Editing an antibody Fv against a clostridial PASTA domain-containing protein

The surface this antibody covers on its target, a PASTA domain-containing protein from Clostridia, consists of strands and adjoining loops, with glutamates and basic residues around a hydrophobic patch. Every structure and outcome here reflects how a prediction model sees the interface; none comes from an experiment.

Target: MSEVLPYLEAQKDNVKEEDEKKDVEVPNIEGLTIEEAKKKLKKINLDLEIENEKDIVNTDIITRQIPKSGIKVKEGTKIMANV

Starting Fv: VH: QVQLVQSGAEVKKPGASVKVSCKASGYEQTSYRMSWVRQAPGQGLEWMGVIRRRGSTYYAQKLQGRVTMTTDTSTSTAYMELRSLRSDDTAVYYCARTWFGLFFVWGQGTTVTVSS VL: DIQMTQSPSSLSASVGDRVTITCRASEDISNLLSWYQQKPGKAPKLLIYAGYILDTGVPSRFSGSGSGTDFTLTISSLQPEDFATYYCQQYYSGVTFGQGTKLEIK

Modelled complex:
């Protein structure tokens, strides 16, 4: 519970309004650094959420994402990833 | 195409212990987290706890002190041991691969019956 | 602890019906809610996460909506294979399952 709460609290910043959001296609971010993925997702109004396993840094490489690339989601959606 | 295969059904007496195994098989990337959930007959799902890749654990408060979750990365197998069994521990026990608290892949379940 | 309350506890419906199941959280969980389907004798299966995103392979007749405290699972045209028990689950703070909704097909 306590080890999970910090990254769950980062998920609390979802402020989107459902009816005003466009659908966007989830890009492939596997193989990118966290920094690269954040930039790529920000350009299309998506956010990145990293599962906190240990100390992470912006140069860590994303190994898995959800949703998978190609899925359409609403703007403001957080793409969940592991490093 | 991940599959989780659990050990077979168990019948135990009150006061005994049970250890259920959960082996990841098929084509799979190794999970960093394995959660355990149980379901008493005719009842809903009850979260028991989670174990992370490096062995840290977090258990439901109701079970604290009676449960131990471990992993053996060399065999891709997770274990859940429940001690001091009571009749109300009768349930189907599931392992599940979890990611961000989501239960994406479930084992087939292991029935544990505790009867006096 | 965040409590999850489903409604109804059970219902019967006919093939082709539109079915709605609701889930209420005891506090604001944003959109961090998932839905699972469980058929008798089987493990649960993830249907929906983030309130509305269908997991891979889930038929499009399933949909989810809601945010905050009130969430809905809808089956737009019930099929015989949809007989099951449905659970909501929050992942905002820890893990809590709803008590389940049993869907029986007439």
């Amino acid at each position: 519970m306590s080890e999970v709460l910090p990254y769950l609290e980062a998920q609390k910043d979802n402020v989107k309004e459902e009816d005003e959001k466009k659908d966007v296609e989830v890009p492939n971010i596997e193989g990118l650094t966290i920094e690269e993925a954040k930039k790529k997702l920000k350009k299309i109004n998506l956010d990145l959420e990293i599962e906190n396993e240990k100390d992470i840094v912006n140069t860590d490489i994303i190994t898995r994402q959800i949703p998978k690339s190609g899925i359409k989601v609403k703007e403001g959606t957080k793409i969940m990833a592991n490093v | 195409q991940v599959q989780l295969v659990q050990s077979g059904a168990e019948v135990k007496k009150p006061g005994a212990s049970v250890k259920v195994s959960c082996k990841a098989s098929g084509y799979e990337q190794t999970s960093y987290r394995m959660s355990w959930v149980r379901q008493a007959p005719g009842q809903g799902l009850e979260w028991m706890g989670v174990i992370r890749r490096r062995g840290s654990t977090y258990y439901a408060q109701k079970l604290q002190g009676r449960v131990t979750m471990t992993t053996d990365t060399s065999t891709s197998t997770a274990y859940m041991e429940l001690r001091s069994l009571r009749s109300d521990d009768t349930a189907v026990y599931y392992c599940a691969r979890t990611w961000f608290g989501l239960f994406f892949v479930w084992g087939q379940g292991t029935t544990v019956t505790v009867s006096s | 602890d965040i409590q999850m309350t489903q409604s109804p506890s059970s219902l019967s419906a006919s093939v082709g019906d539109r079915v709605t199941i609701t889930c209420r959280a005891s506090e604001d969980i944003s959109n961090l809610l998932s839905w699972y389907q469980q058929k008798p004798g089987k493990a649960p299966k993830l249907l929906i996460y983030a309130g509305y995103i269908l997991d891979t392979g889930v038929p499009s007749r399933f949909s989810g909506s809601g945010s905050g405290t009130d969430f809905t699972l809808t089956i737009s045209s019930l099929q015989p294979e949809d007989f099951a028990t449905y659970y909501c689950q929050q992942y905002y703070s820890g893990v809590t399952f709803g008590q389940g909704t049993k869907l029986e097909i007439k």

Numbering is sequential along each chain. Each round edits the incumbent, the best design so far, and edits carry forward only when they improve on it.

Round 1 tries light-chain Y49D+Y52N, and predicted affinity falls. Framework Y49 lies against target I66, P67 and M80, while Y52 in CDR-L2 hydrogen-bonds to target T77 and the K74 backbone. The variant cannot be placed reliably, perhaps because small polar groups replace two broad rings.

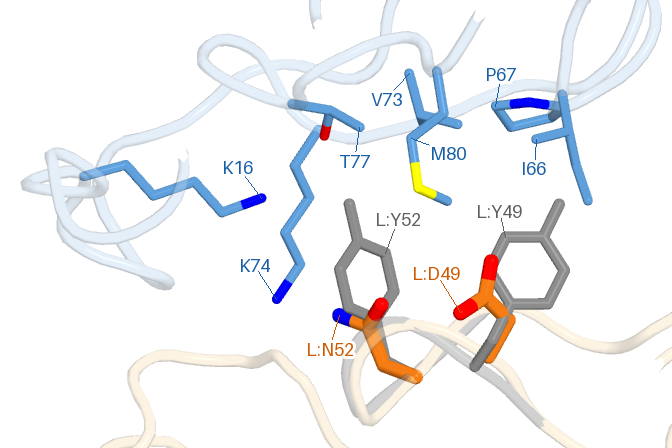
Light-chain Y49D+Y52N overlaid on the earlier pose near target I66, K74 and M80, with old side chains gray, new ones orange and target residues blue. These views use one predicted model apiece and draw its polar contacts as dashes; the text goes by what most predictions agree on, which may be fewer bonds.

In round 2, heavy-chain R33Q+F100Y with light-chain L32N underperforms in silico. R33 in CDR-H1 forms a salt bridge with target E51, and F100 in CDR-H3 nestles among target E49, I50, E51, M80 and A81. L32 has no stable contact. The variant's pose is uncertain, and the lost charge or added hydroxyl could each contribute.

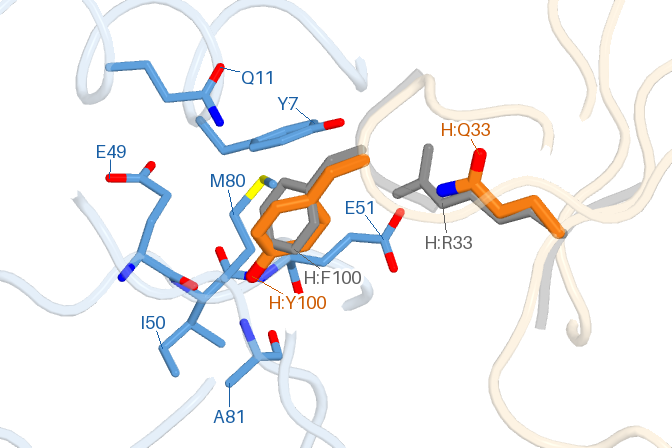
Heavy-chain R33Q+F100Y overlaid on the earlier pose near target E49, E51 and M80.

Round 3 combines heavy-chain R33Y+R97Q with light-chain Y52I, and predicted affinity drops. The edits remove the charge facing target E51 and the hydroxyl near target T77; R97 has no lasting contact. With no dependable pose, the causes cannot be separated.

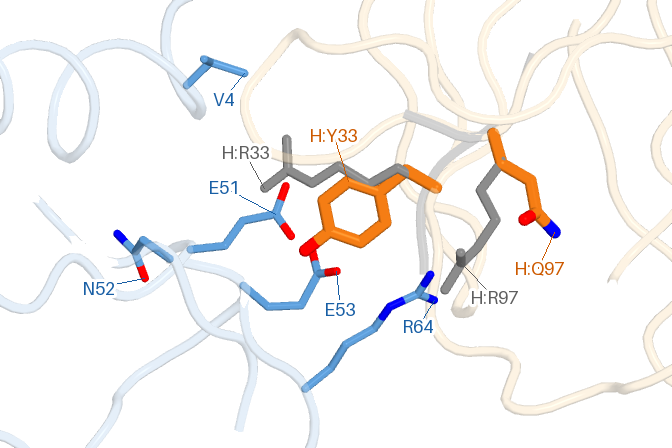
Heavy-chain R33Y+R97Q overlaid on the earlier pose near target E51, N52 and R64.

Light-chain Y92K+S93G, in round 4, leaves predicted affinity about level. Neither CDR-L3 position holds the target before or after, which may explain the tolerance, although the pose shifts and heavy-chain F100 loses target I50.

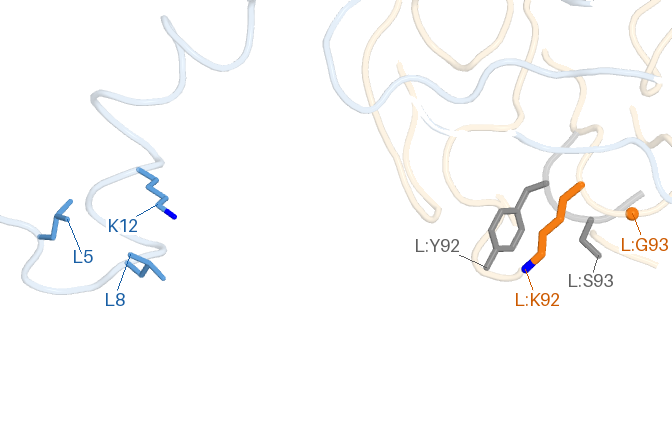
Light-chain Y92K+S93G with target L5, L8 and K12.

Round 5, heavy-chain L102I, roughly matches the incumbent in silico. The CDR-H3 leucine only grazes target M80, whereas isoleucine rests against it. The pose also shifts and light-chain Y49 loses target P67, possibly cancelling any benefit.

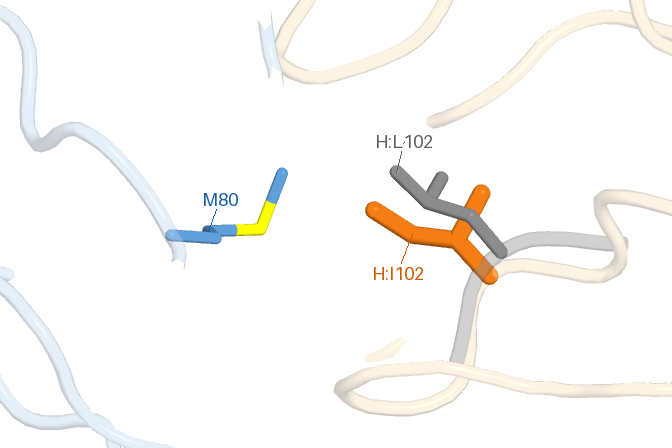
Heavy-chain L102I with target M80.

With light-chain Y52E in round 6, predicted affinity falls. Tyrosine both lies along target K74 and supplies hydrogen bonds, and the variant has no reliable placement. Glutamate might seem a natural partner for lysine, but its charge apparently cannot replace a ring bearing a hydrogen-bond donor.

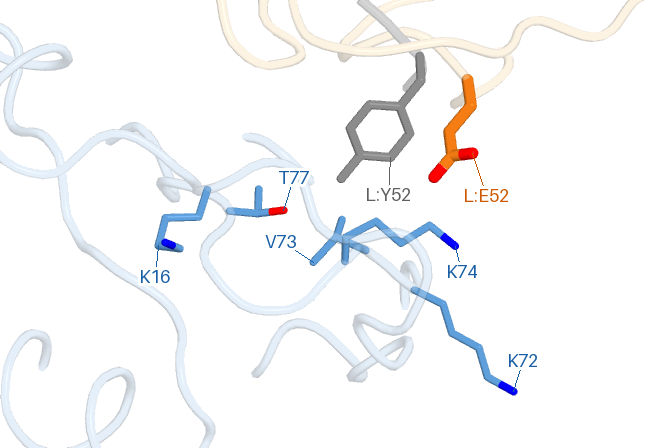
Light-chain Y52E with target V73, K74 and T77.

Round 7 makes heavy-chain F100Y alone, which underperforms in silico. No trustworthy pose emerges, though only a hydroxyl is added. The site around target I50, M80 and A81 probably lacks room or a polar partner for it.

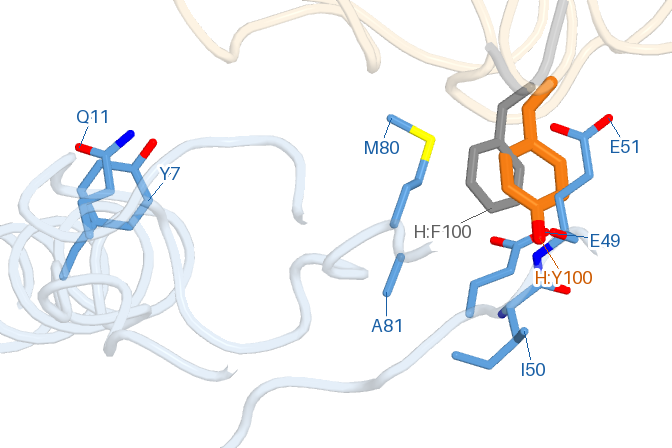
Heavy-chain F100Y with target I50, M80 and A81.

Light-chain S30K, round 8, brings no clear change in predicted affinity. Neither residue at this CDR-L1 position engages the target steadily. Elsewhere, heavy-chain R33 gains a salt bridge to target E53 while heavy-chain Y32 loses target N82, seemingly an even trade.

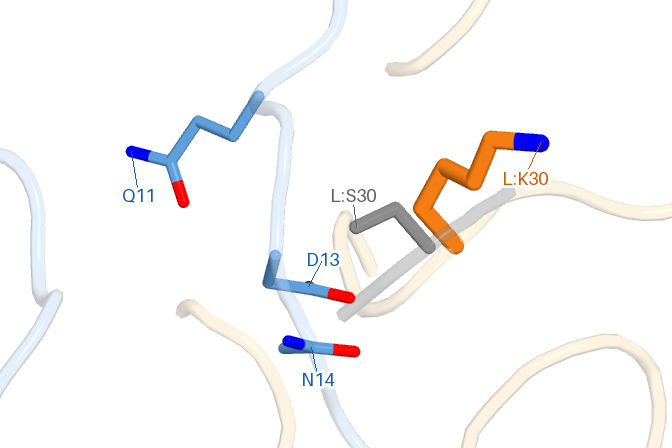
Light-chain S30K with target Q11, D13 and N14.

Round 9 pairs heavy-chain G101S with light-chain Y49R, and predicted affinity declines. The variant's placement is unresolved. Arginine would bring charge to the hydrophobic target residues I66, P67 and M80 that tyrosine covers. G101 has no steady contact, but replacing glycine could also strain CDR-H3.

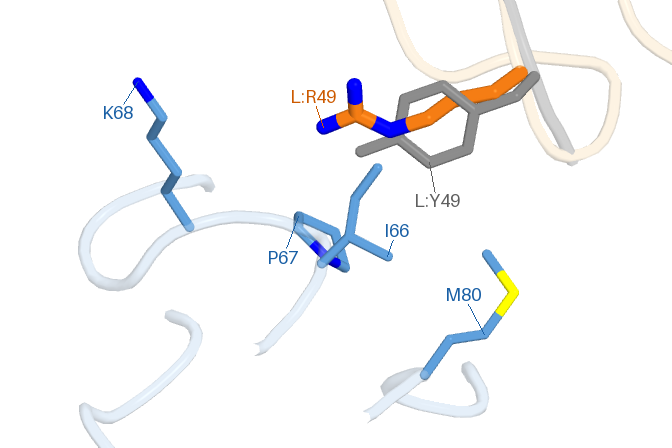
Light-chain Y49R overlaid on the earlier pose near target I66, P67 and M80.

Round 10 tries light-chain L32K, and predicted affinity rises. Leucine at this CDR-L1 position has no stable partner, while lysine forms a salt bridge with target E49. Reaching that carboxylate likely explains the gain, even though heavy-chain R33 loses its packing against target E51. The edit is kept.

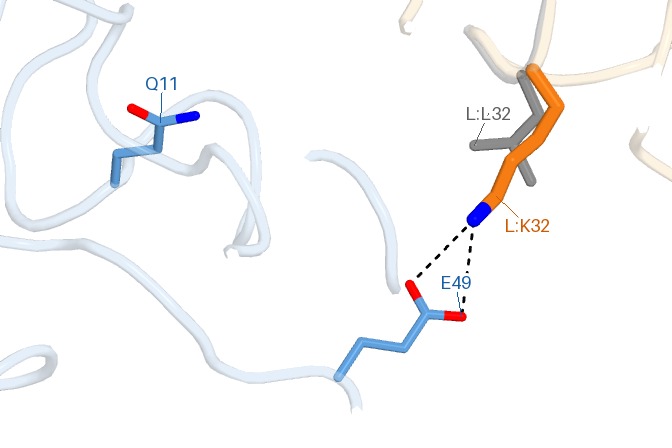
Light-chain L32K with target Q11 and E49.

Round 11 applies heavy-chain F100Y to the new incumbent, and predicted affinity falls steeply. Phenylalanine sits against target E49, I50, E51 and M80; tyrosine again yields no credible pose. The added salt bridge apparently cannot offset the hydroxyl's cost.

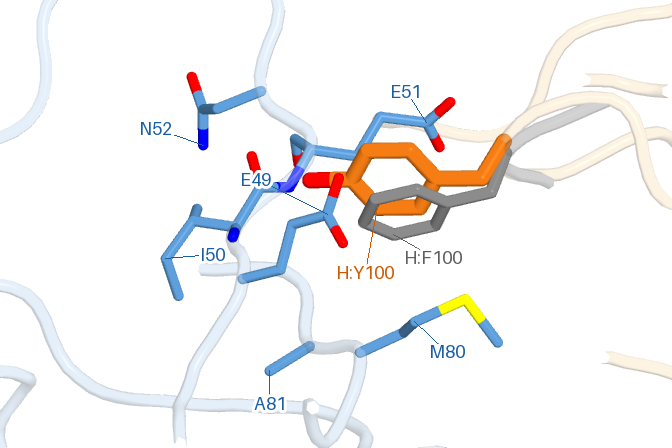
Heavy-chain F100Y overlaid on the earlier pose near target E49, I50 and M80.

In round 12, heavy-chain W99E runs about even with the incumbent in silico and is not kept. This CDR-H3 tryptophan hydrogen-bonds to target E51 and covers a broad area including R64, I66 and N82. Glutamate offers just a salt bridge to target R64. As the pose shifts, heavy-chain F100 trades target E49 and I50 for I66, A81 and N82. Charge pairing and repacking may together compensate for the missing ring.

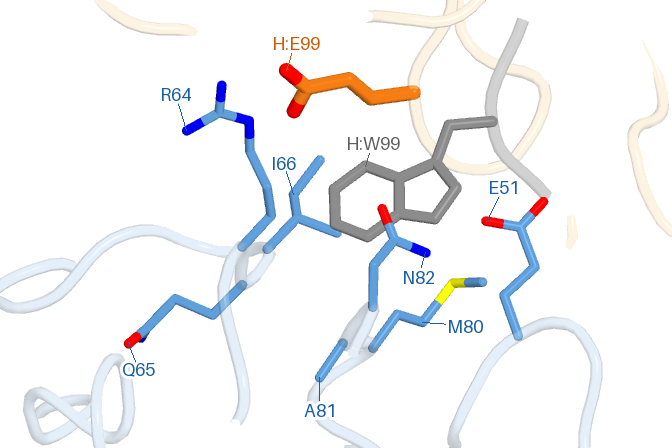
Heavy-chain W99E with target E51, R64, I66 and N82.

Round 13, heavy-chain R54K+F104V with light-chain Y52D, underperforms by a wide margin in silico. R54 only brushes target E53, F104 leans on target I66, and Y52 holds target K74 and T77. The variant cannot be positioned reliably. Y52D echoes the earlier Y52E loss, although shrinking F104 could matter too.

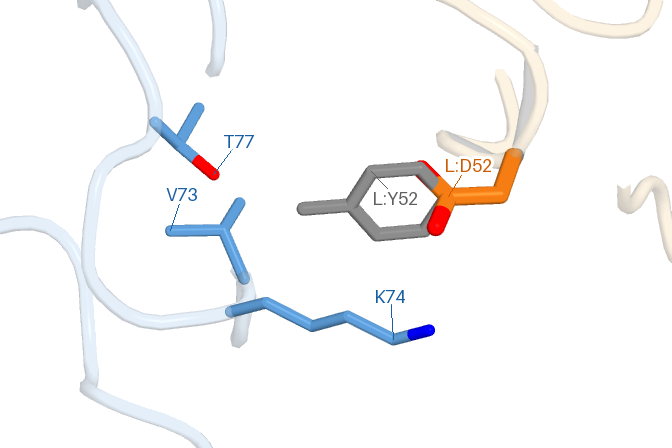
Light-chain Y52D overlaid on the earlier pose near target V73, K74 and T77.

Round 14, heavy-chain W99E with light-chain Y91R+V95T, outperforms the incumbent in silico and replaces it. In a shifted pose, E99 pairs with target R64. R91 in CDR-L3 forms a salt bridge with target E49, where tyrosine had no steady contact, and position 95 stays disengaged. Since W99E alone is neutral, R91 is a plausible source of the gain, but no variant isolates it.

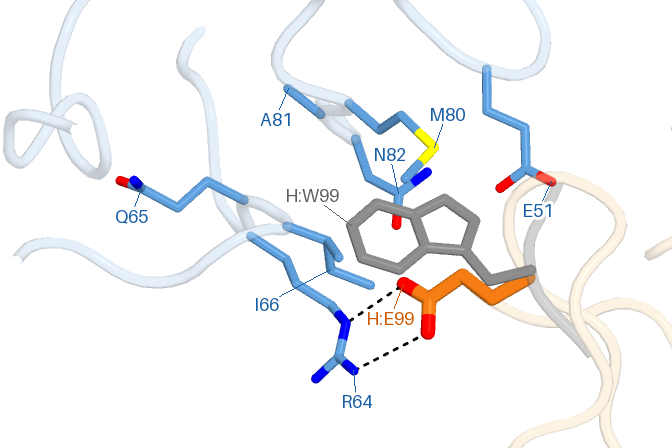
Heavy-chain W99E with target R64, I66 and N82.

With heavy-chain M34T in round 15, predicted affinity climbs, and the edit carries forward. Neither side chain makes a lasting target contact, but the CDR-H1 neighbors change: heavy-chain S31 gains a backbone hydrogen bond to target R64, and heavy-chain R33 a salt bridge to target E53. Some packing is lost elsewhere. Threonine may act indirectly by reseating the loop.

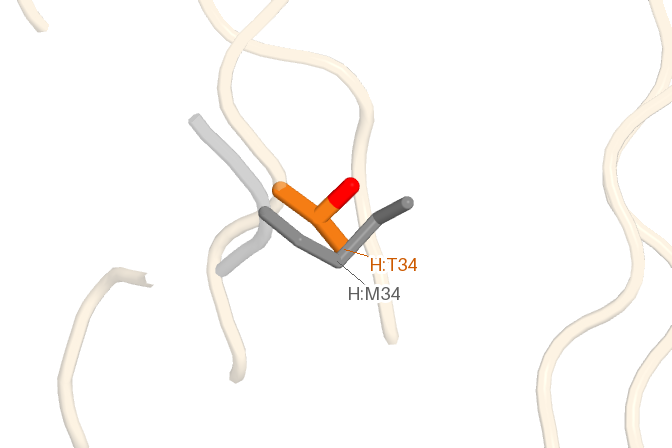
Heavy-chain M34T, with no target residue near enough to draw.

Round 16 tries heavy-chain Y32D+F100R, and predicted affinity drops sharply. Y32 rests on target R64, and F100 spans a surface including target I50, I66 and M80. The variant has no dependable pose. Despite nearby glutamates, arginine probably suits this hydrophobic site poorly, though losing Y32 may share the blame.

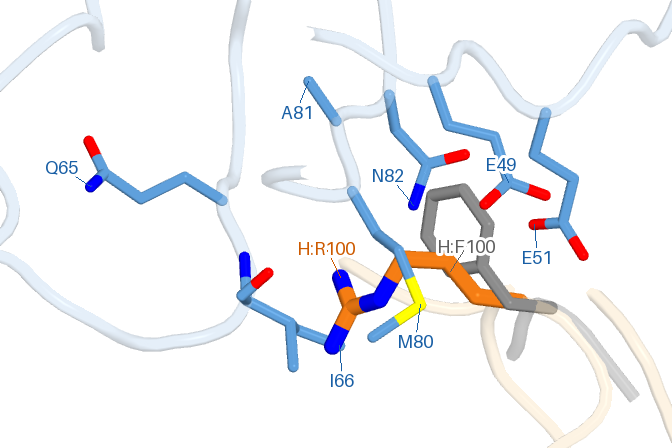
Heavy-chain F100R overlaid on the earlier pose near target E49, E51, I66 and M80.

In round 17, heavy-chain Q29I with light-chain N31S outperforms in silico and becomes the incumbent. Neither position, in CDR-H1 and CDR-L1 respectively, touches the target consistently before or after, so the contacts leave this gain unexplained.

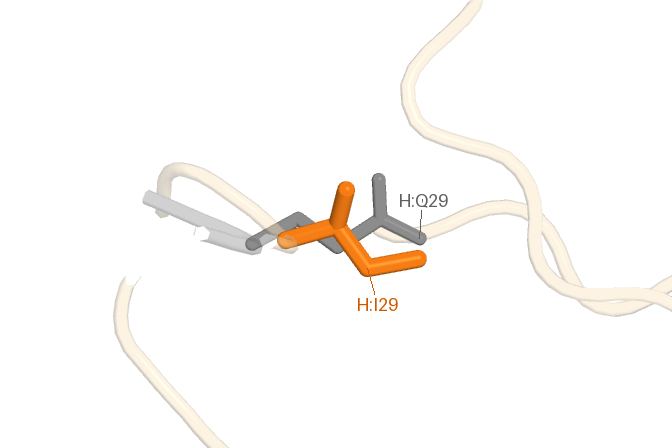
Heavy-chain Q29I, with no target residue within drawing range.

Round 18, heavy-chain S31D, leaves predicted affinity essentially unchanged, and the incumbent stays. Both residues hydrogen-bond to target R64 through their backbone, and aspartate adds no salt bridge, which may be why the swap matters little.

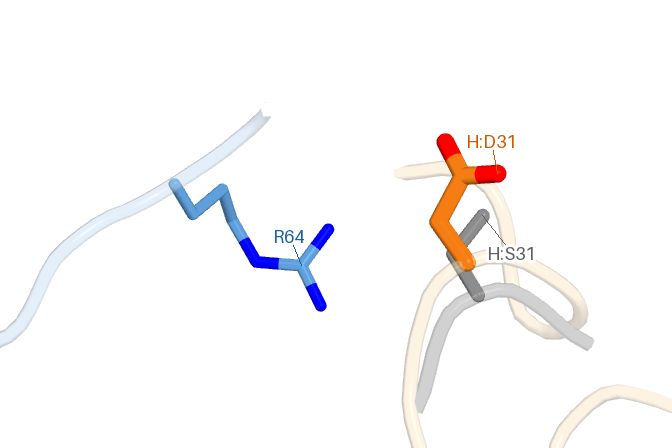
Heavy-chain S31D with target R64.

The best design comes from round 17 and far outperforms the start in silico. It carries heavy-chain Q29I+M34T+W99E and light-chain N31S+L32K+Y91R+V95T.

Final Fv: VH: QVQLVQSGAEVKKPGASVKVSCKASGYEITSYRTSWVRQAPGQGLEWMGVIRRRGSTYYAQKLQGRVTMTTDTSTSTAYMELRSLRSDDTAVYYCARTEFGLFFVWGQGTTVTVSS VL: DIQMTQSPSSLSASVGDRVTITCRASEDISSKLSWYQQKPGKAPKLLIYAGYILDTGVPSRFSGSGSGTDFTLTISSLQPEDFATYYCQQRYSGTTFGQGTKLEIK

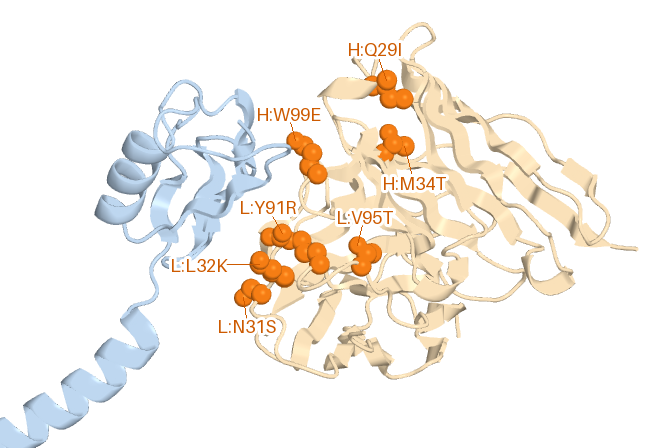
The final complex, with the target pale blue, the binder pale orange and side chains changed from the start as orange spheres.

The predictions favor an aromatic core flanked by complementary charges. Heavy-chain F100 and light-chain Y49 cover the hydrophobic surface around target I66 and M80, joined by heavy-chain L102 and F104, while light-chain Y52 supplies a ring and hydrogen bonds at target K74 and T77. The acidic edge suits long, positive side chains: light-chain K32 and R91 for target E49, and heavy-chain R33 for target E51 and E53. Heavy-chain position 99 accepts either tryptophan for packing or glutamate for pairing with target R64, and threonine is favored at heavy-chain 34, away from direct contact.

The clearest things to avoid, according to the predictions, are a hydroxyl on heavy-chain F100 and an acid in place of light-chain Y52. Charge at heavy-chain 100 or light-chain 49 and the loss of heavy-chain R33 also look unfavorable, though that evidence comes only from combined edits.